Substitutions in a minibinder against a DUF1330 domain-containing protein

The target is a DUF1330 domain-containing protein from Myxococcota, possibly one domain of a longer chain.

Target sequence: MRRMTIVRLVGLQVTDESSYAEYRRLMAPLLEREGGSFGVDVRVSEVLRPSGKRINRLFTLEFPDEAALDRFFGDEAYRAIREAHFAPAVVETHILGVLTATP

Starting binder sequence: SAEAYEEAAERMVEKVLEFAQRLAGGADAEVRVVRLPANGNPDDEDPDTVGVYFDMTPEQREELLSEMTPEERAVFEQVERIVAAR

Folding the sequences together gives this model.
Amino acid sequence: MRRMTIVRLVGLQVTDESSYAEYRRLMAPLLEREGGSFGVDVRVSEVLRPSGKRINRLFTLEFPDEAALDRFFGDEAYRAIREAHFAPAVVETHILGVLTATP
Amino acid sequence: SAEAYEEAAERMVEKVLEFAQRLAGGADAEVRVVRLPANGNPDDEDPDTVGVYFDMTPEQREELLSEMTPEERAVFEQVERIVAAR
């Protein structure tokens, strides 16, 4: 059992829910193959003290190590899925934090 | 330090989101995002640190806080003050 994971906290502004849902469906097995998972996944009703950033979805994306993260995001099949379904669905992407989970 | 603050804020966010999901019971959980000044600096015009919040009963709030360290609670209370000042 791994005692350290890479956790990315991500905020998105999603404008096409059906395309985003298709992205999530198609990427899930590729994520799982690398040992990755979504941790929490919530909707955002409001952003207080905004600096022009829009966010309506917030989630954590977890990987067992940086190599798994790099393989997932660098995978040609993933990149094709992202371009086809994520790019049209999401107008803002914010990486809000990166941390390692403690044992 | 700024690194310790960021780590506490990130751990606080994870705990609040997990709690919100637990309370939603399979329905979509919904939160507010609050932008926090880095290292507590009120003049930060472009803060990278985030907090999250949702309305809770006093009993739910106590349960949530019992899962936090003192450092995480301090950041959560800062979020509450920002929400209240709005």

All structures and binding outcomes described here are computational predictions, and none has been measured.

(1) For the starting binder, P37Y is predicted to be binding-neutral. Pro37, on the binder's first strand, only grazes target Arg49. The larger tyrosine rests against that arginine, but the added contact brings no evident benefit. The starting design remains the incumbent, the best design so far.

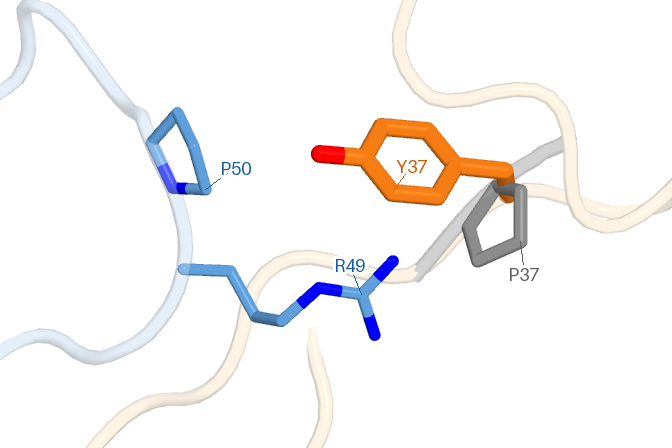
P37Y beside target Arg49 and Pro50, with the old side chain in gray, the new one in orange and target residues in blue. These views use one predicted model apiece and draw its polar contacts as dashes; the description keeps to bonds found in a majority of the models.

(2) With Q21F+R35E+V50G+V83W, the binder is predicted to bind far less avidly. In the incumbent, Gln21 lies against target Val40 and Val42 and hydrogen-bonds to the Asp41 backbone. Binder Arg35 pairs its backbone with target Leu48, Val50 contacts target Leu96, and Val83 brushes target Leu48. Phenylalanine cannot make the glutamine's hydrogen bond, and glycine removes a nonpolar side chain. The variant cannot be placed reliably on the target, however, and no single cause can be identified. It is discarded.

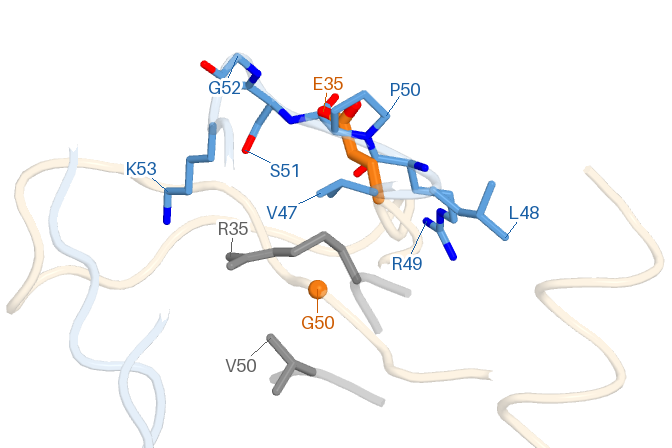
R35E and V50G, laid onto the earlier design's pose, with target Val47 through Lys53.

(3) The predicted outcome for V31E, relative to the incumbent, is a large loss. Binder Val31 sits against target Val42, while its backbone hydrogen-bonds to target Arg43 and Ser45, helping to join the two proteins strand to strand. No dependable complex emerges with glutamate, probably because a charge is costly in this nonpolar site. Valine is retained.

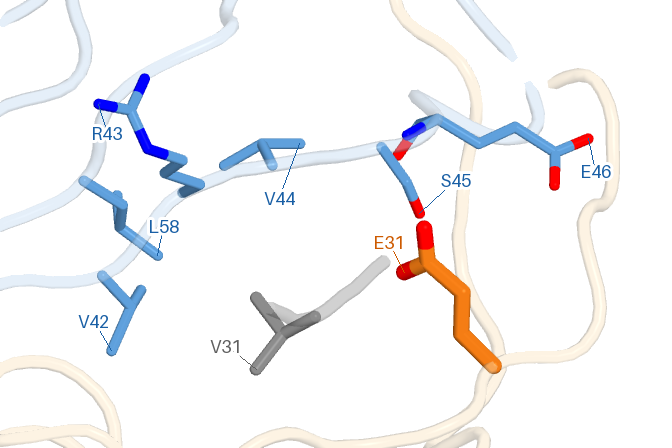
V31E, laid onto the earlier design's pose, with target Val42 through Glu46 and Leu58.

(4) D28V is expected to leave binding about as it is. Asp28, in a binder loop, forms a salt bridge with target Arg43. Valine gives this up but contacts both Arg43 and Val42. Elsewhere, binder Val83 settles against target Leu48, and binder Val13 leaves target Leu9. The salt bridge thus appears replaceable, although the incumbent is unchanged.

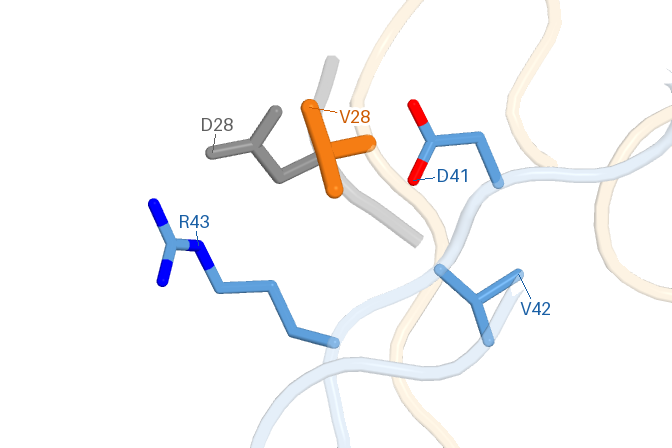
D28V beside target Asp41, Val42 and Arg43.

(5) Predicted engagement of the target by the V31W+R32H variant wanes sharply. The incumbent's Val31 and Arg32 contact target Val42 and Glu46, respectively, and the variant has no trustworthy bound arrangement. Tryptophan may be too bulky to let the strands meet, but the histidine could also contribute. Neither is kept.

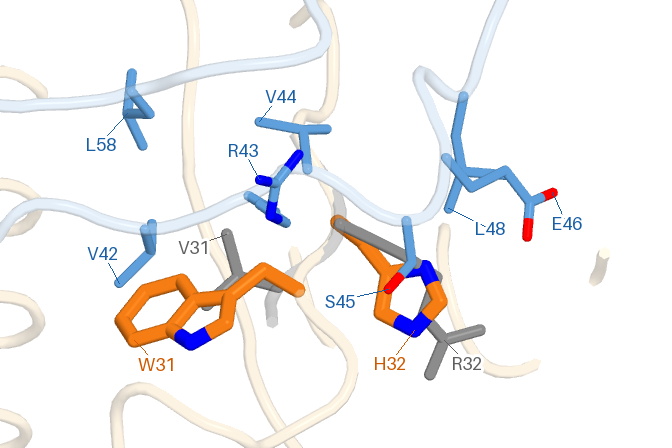
V31W and R32H with target Val42 through Glu46, Leu48 and Leu58.

(6) For this binder, V31I+R35H is predicted to hinder binding. Ile31 still contacts target Val42 and bonds to Ser45, but lacks the backbone bond to Arg43. Binder Asp28 also loses target Arg43, and Ala29 loses target Val42. His35 hydrogen-bonds to target Ser51 and touches Arg49 and Lys53, but gives up the backbone bond to Leu48. Frayed pairing at both ends of the strand could explain the decline, and the incumbent stands.

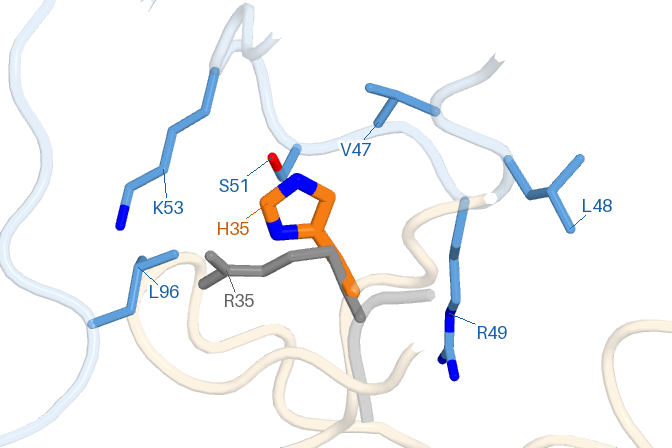
R35H with target Leu48, Arg49, Ser51 and Lys53.

(7) With R35W+P37Q, the binder is predicted to bind more avidly. Binder Arg35 holds a positive charge near target Lys53. Tryptophan removes that charge and spreads its ring over Lys53, Ile55 and Leu96, although the backbone bond to target Leu48 is absent. Binder Asp46 gains a salt bridge to Lys53, while Gln37, like the proline, scarcely reaches target Arg49. The contacts point toward position 35, but the substitutions are not separated here. This variant becomes the incumbent.

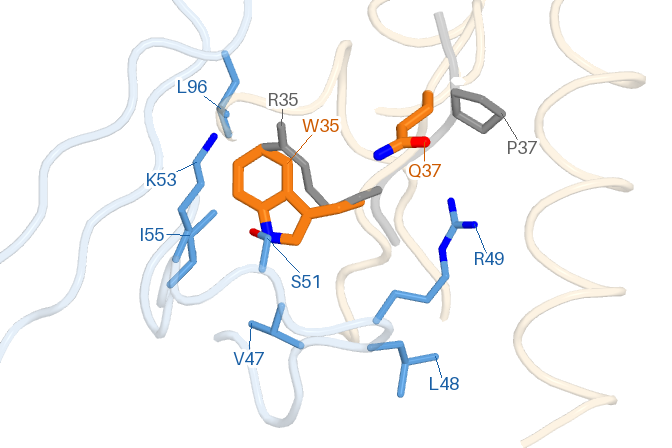
R35W and P37Q with target Arg49, Lys53, Ile55 and Leu96.

(8) Against the new incumbent, the predicted outcome for E30L+L36M+P47L+I82Y is a wash. Binder Leu30 adds target Val44 to the glutamate's contacts with Arg43 and Ser45. Position 36 has no persistent partner either way, Leu47 skims target Arg49 instead of Ser51 and Lys53, and Tyr82 meets Arg49 as isoleucine does. The bridge from binder Asp46 to target Lys53 disappears. Small gains and losses may cancel, and the set is dropped.

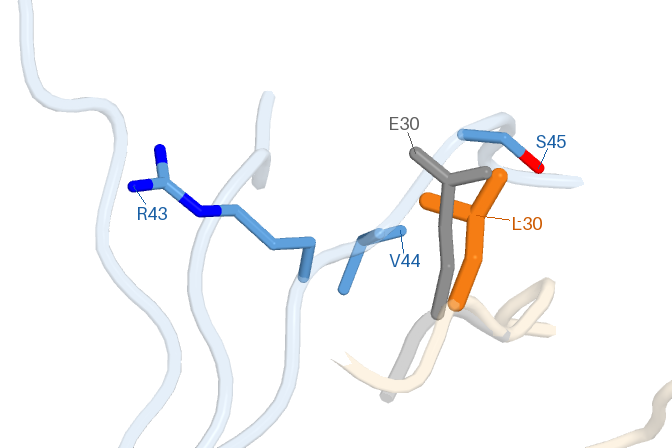
E30L beside target Arg43, Val44 and Ser45.

(9) E10L is expected to improve binding. Glu10, on the binder's first helix, lies against target Gly97 and Leu99. Leucine keeps these contacts and reaches target Leu9, and binder Arg11 now touches Leu99 too. A hydrophobic side chain probably suits this nonpolar sheet surface better than a carboxylate, which must shed water to sit there. The gain belongs to this substitution alone, and it is carried forward.

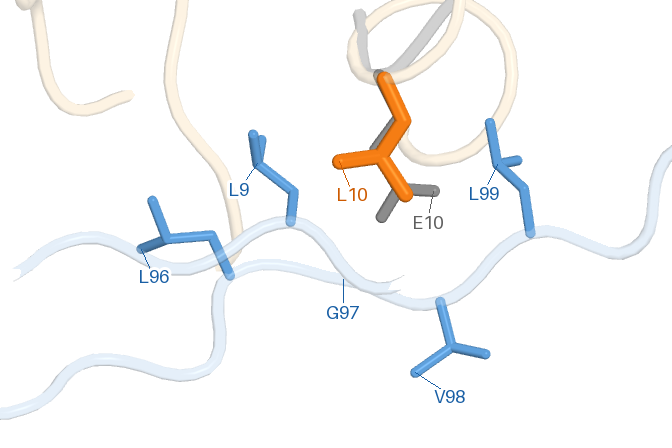
E10L with target Leu9 and Leu96 through Leu99.

(10) Predicted engagement by the P47D variant persists essentially unchanged. Proline and aspartate in this binder loop both make only glancing contact with target Lys53. Binder Asp48 gains a salt bridge to that lysine and Trp35 a backbone bond to target Leu48, yet these bring no net advantage. Pro47 stays.

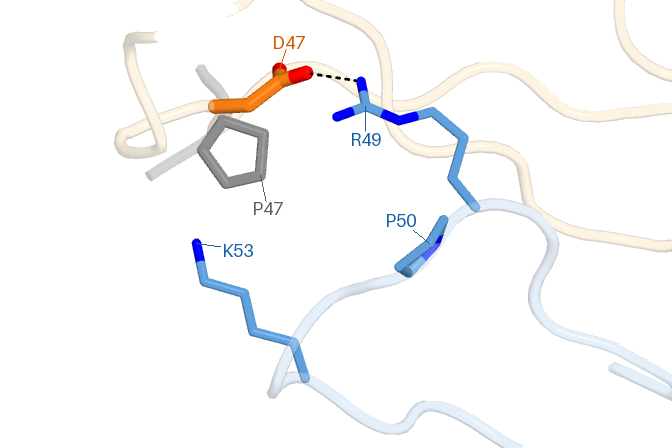
P47D near target Arg49, Pro50 and Lys53.

(11) For this binder, E6Q+E14L+R32F+Q37P is predicted to help binding. Binder Glu14 lies near the like-charged target Glu62; leucine removes that repulsion and lightly touches target Val7, Leu9, Thr60 and Leu99. Phe32 keeps the arginine's contact with target Glu46 and adds Leu48. Position 6 has no lasting contact before or after, and the restored Pro37 remains marginal at target Arg49. Binder Trp35, Asp44 and Asp48 gain polar links to target Leu48, Arg49 and Lys53, respectively. Charge relief and extra nonpolar contact are plausible causes, but the credit cannot be divided. All four substitutions enter the incumbent.

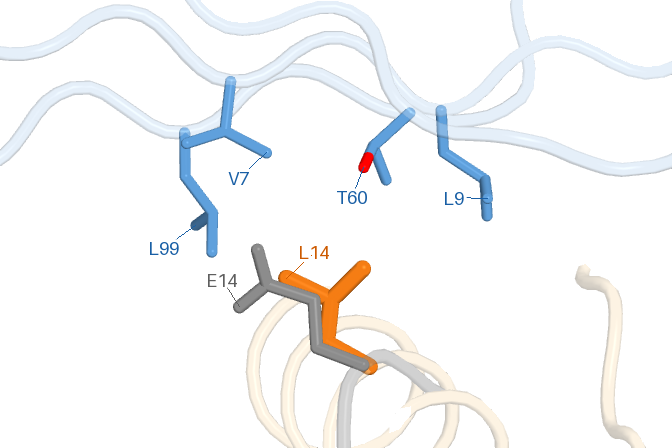
E14L with target Val7, Leu9, Thr60 and Leu99.

(12) With E30H+F32L+W35R+L36I, the binder is expected to bind much as before. Binder His30 contacts target Arg43, which the glutamate only brushes, Leu32 keeps Glu46 but loses Leu48, and position 36 remains peripheral. Arg35 preserves hydrogen bonds to target Leu48 and Ser51, but abandons Ile55 and Leu96 and restores the like charge near Lys53. Binder Asp44 and Asp48 lose their polar links, while Glu7 gains target Leu99. The contacts do not explain why these losses cost so little. The incumbent is retained.

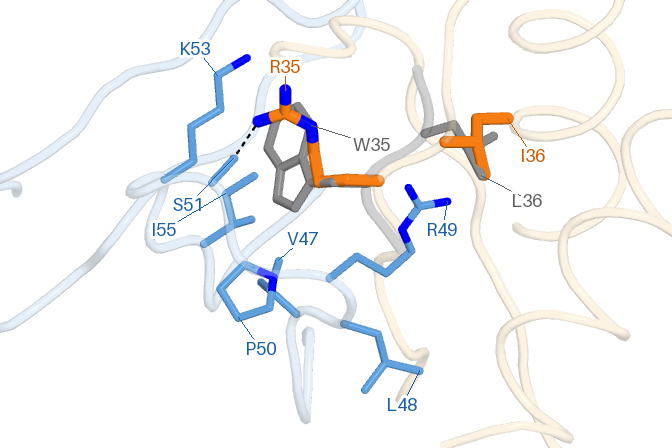
W35R and L36I with target Val47 through Ser51, Lys53 and Ile55.

(13) The predicted outcome for W35N, compared with the incumbent, is neither gain nor loss. The binder's tryptophan covers target Pro50, Ser51, Lys53, Ile55 and Leu96. Asparagine keeps only Ser51 of that surface, but hydrogen-bonds to it and to the Leu48 and Arg49 backbone. Binder Phe32 loses target Leu48, and Asp44 loses target Arg49. A large ring is evidently optional in this background, perhaps because polar bonds compensate. Trp35 stays.

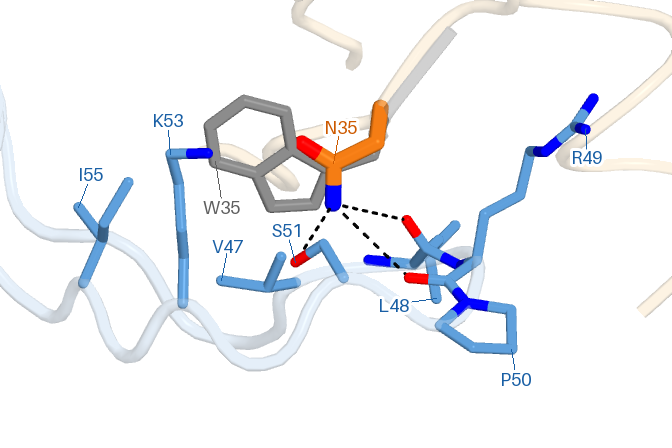
W35N with target Leu48, Arg49, Ser51, Lys53 and Ile55.

(14) L17Y+F32E is expected to weaken binding greatly. Binder Leu17 nestles among target Val40, Val42 and Leu58, whereas tyrosine loses Leu58. Along the same helix, Val13 loses target Leu9, and Gln21 loses target Val40 and Asp41, suggesting that the larger, more polar ring displaces the helix. Glu32 retains only a faint contact with target Leu48 and leaves Glu46, whose charge it shares. Either substitution could be responsible, and a new hydrogen bond from binder Thr49 to the target Leu96 backbone does not compensate. Both are rejected.

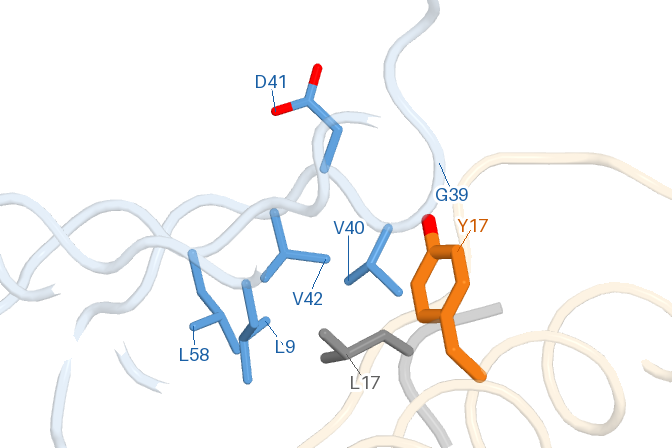
L17Y with target Leu9, Val40, Val42 and Leu58.

(15) Predicted engagement by the R86Y variant holds steady. The binder's terminal arginine rests on target Leu48. Tyrosine keeps that contact, extends to Arg49 and hydrogen-bonds to its backbone. Added contacts at a chain end may count for little, and the incumbent is unchanged.

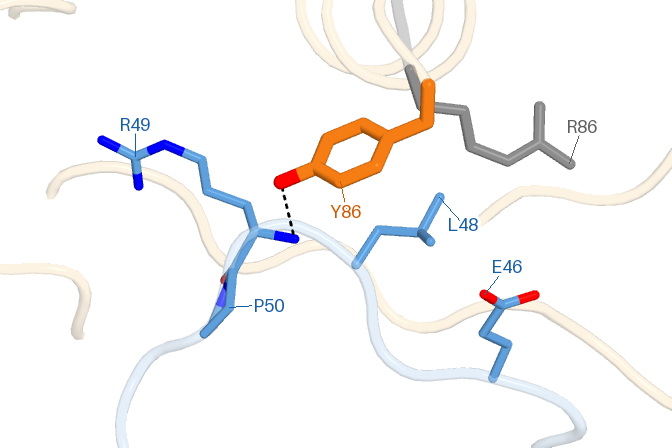
R86Y with target Glu46, Leu48, Arg49 and Pro50.

(16) For this binder, W35F+F54P is predicted to be binding-neutral. Phe35 still covers target Ser51, Lys53, Ile55 and Leu96 and trades Pro50 for Val47, but lacks the tryptophan's hydrogen bonds. Binder position 54 stays clear of the target. Binder Val31, Asp44 and Asp48 lose contacts with target Val42, Arg49 and Lys53, respectively, without evident cost. Position 35 again appears accommodating, and the variant is not adopted.

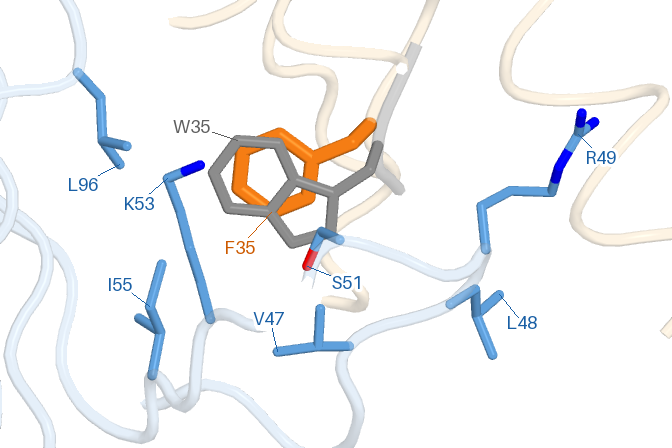
W35F with target Val47, Ser51, Lys53, Ile55 and Leu96.

(17) With V31A+V34Y, the binder is predicted to bind much less avidly. Ala31 preserves the backbone bonds to target Arg43 and Ser45 but no longer reaches Val42, while Tyr34 contacts target Leu48 as valine does. Binder Asp28, Val33 and Asp44 lose contacts with target Arg43, Val47 and Arg49, respectively. An underfilled site at position 31 may loosen the strand, although the tyrosine cannot be excluded as a cause. The incumbent stands.

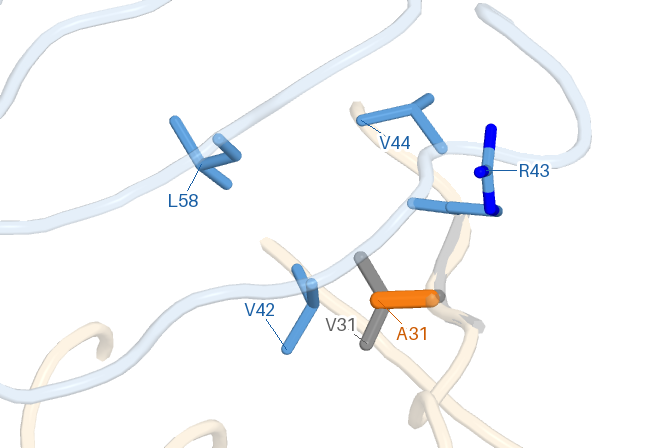
V31A with target Val42, Arg43, Val44 and Leu58.

The best design overall is variant 11, which differs from the start by E6Q+E10L+E14L+R32F+R35W. Its modelled interface is confident, and it is predicted to bind far better than the starting design.

Final binder sequence: SAEAYQEAALRMVLKVLEFAQRLAGGADAEVFVVWLPANGNPDDEDPDTVGVYFDMTPEQREELLSEMTPEERAVFEQVERIVAAR

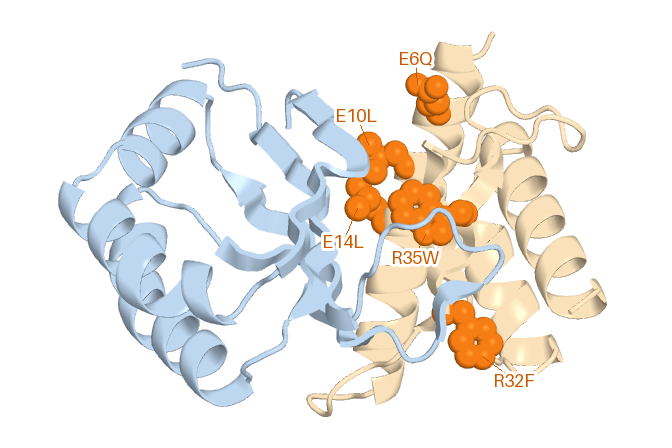
The final complex, with the target in pale blue, the binder in pale orange and side chains that differ from the start as orange spheres.

The predictions favor a binder that pairs a strand with the target's edge from Arg43 to Leu48 and lays a helix across the neighboring nonpolar sheet. Binder Ala29, Val31, Val33 and Trp35 supply the backbone pairing. Valine is preferred at position 31, against target Val42: every variant replacing it fares worse, although only glutamate is tested alone. Phenylalanine or leucine is acceptable at position 32, beside target Glu46.

On the helix, the clearest preference is leucine over glutamate at position 10, facing target Leu9 and Leu99. The favored design also has an uncharged Leu14 in place of an acid near target Glu62, Leu17 among target Val40, Val42 and Leu58, and Gln21 bonded to the target Asp41 backbone. Tryptophan at position 35 accompanies a predicted gain, but asparagine, phenylalanine and even arginine appear in later variants that do about as well.

The predictions argue against charge at position 31 and, less directly, against changing its size, putting a bulky polar ring at 17 or placing an acid at 32. Changes at peripheral binder positions 28, 37, 47 and 86 make little predicted difference, even when they add contacts.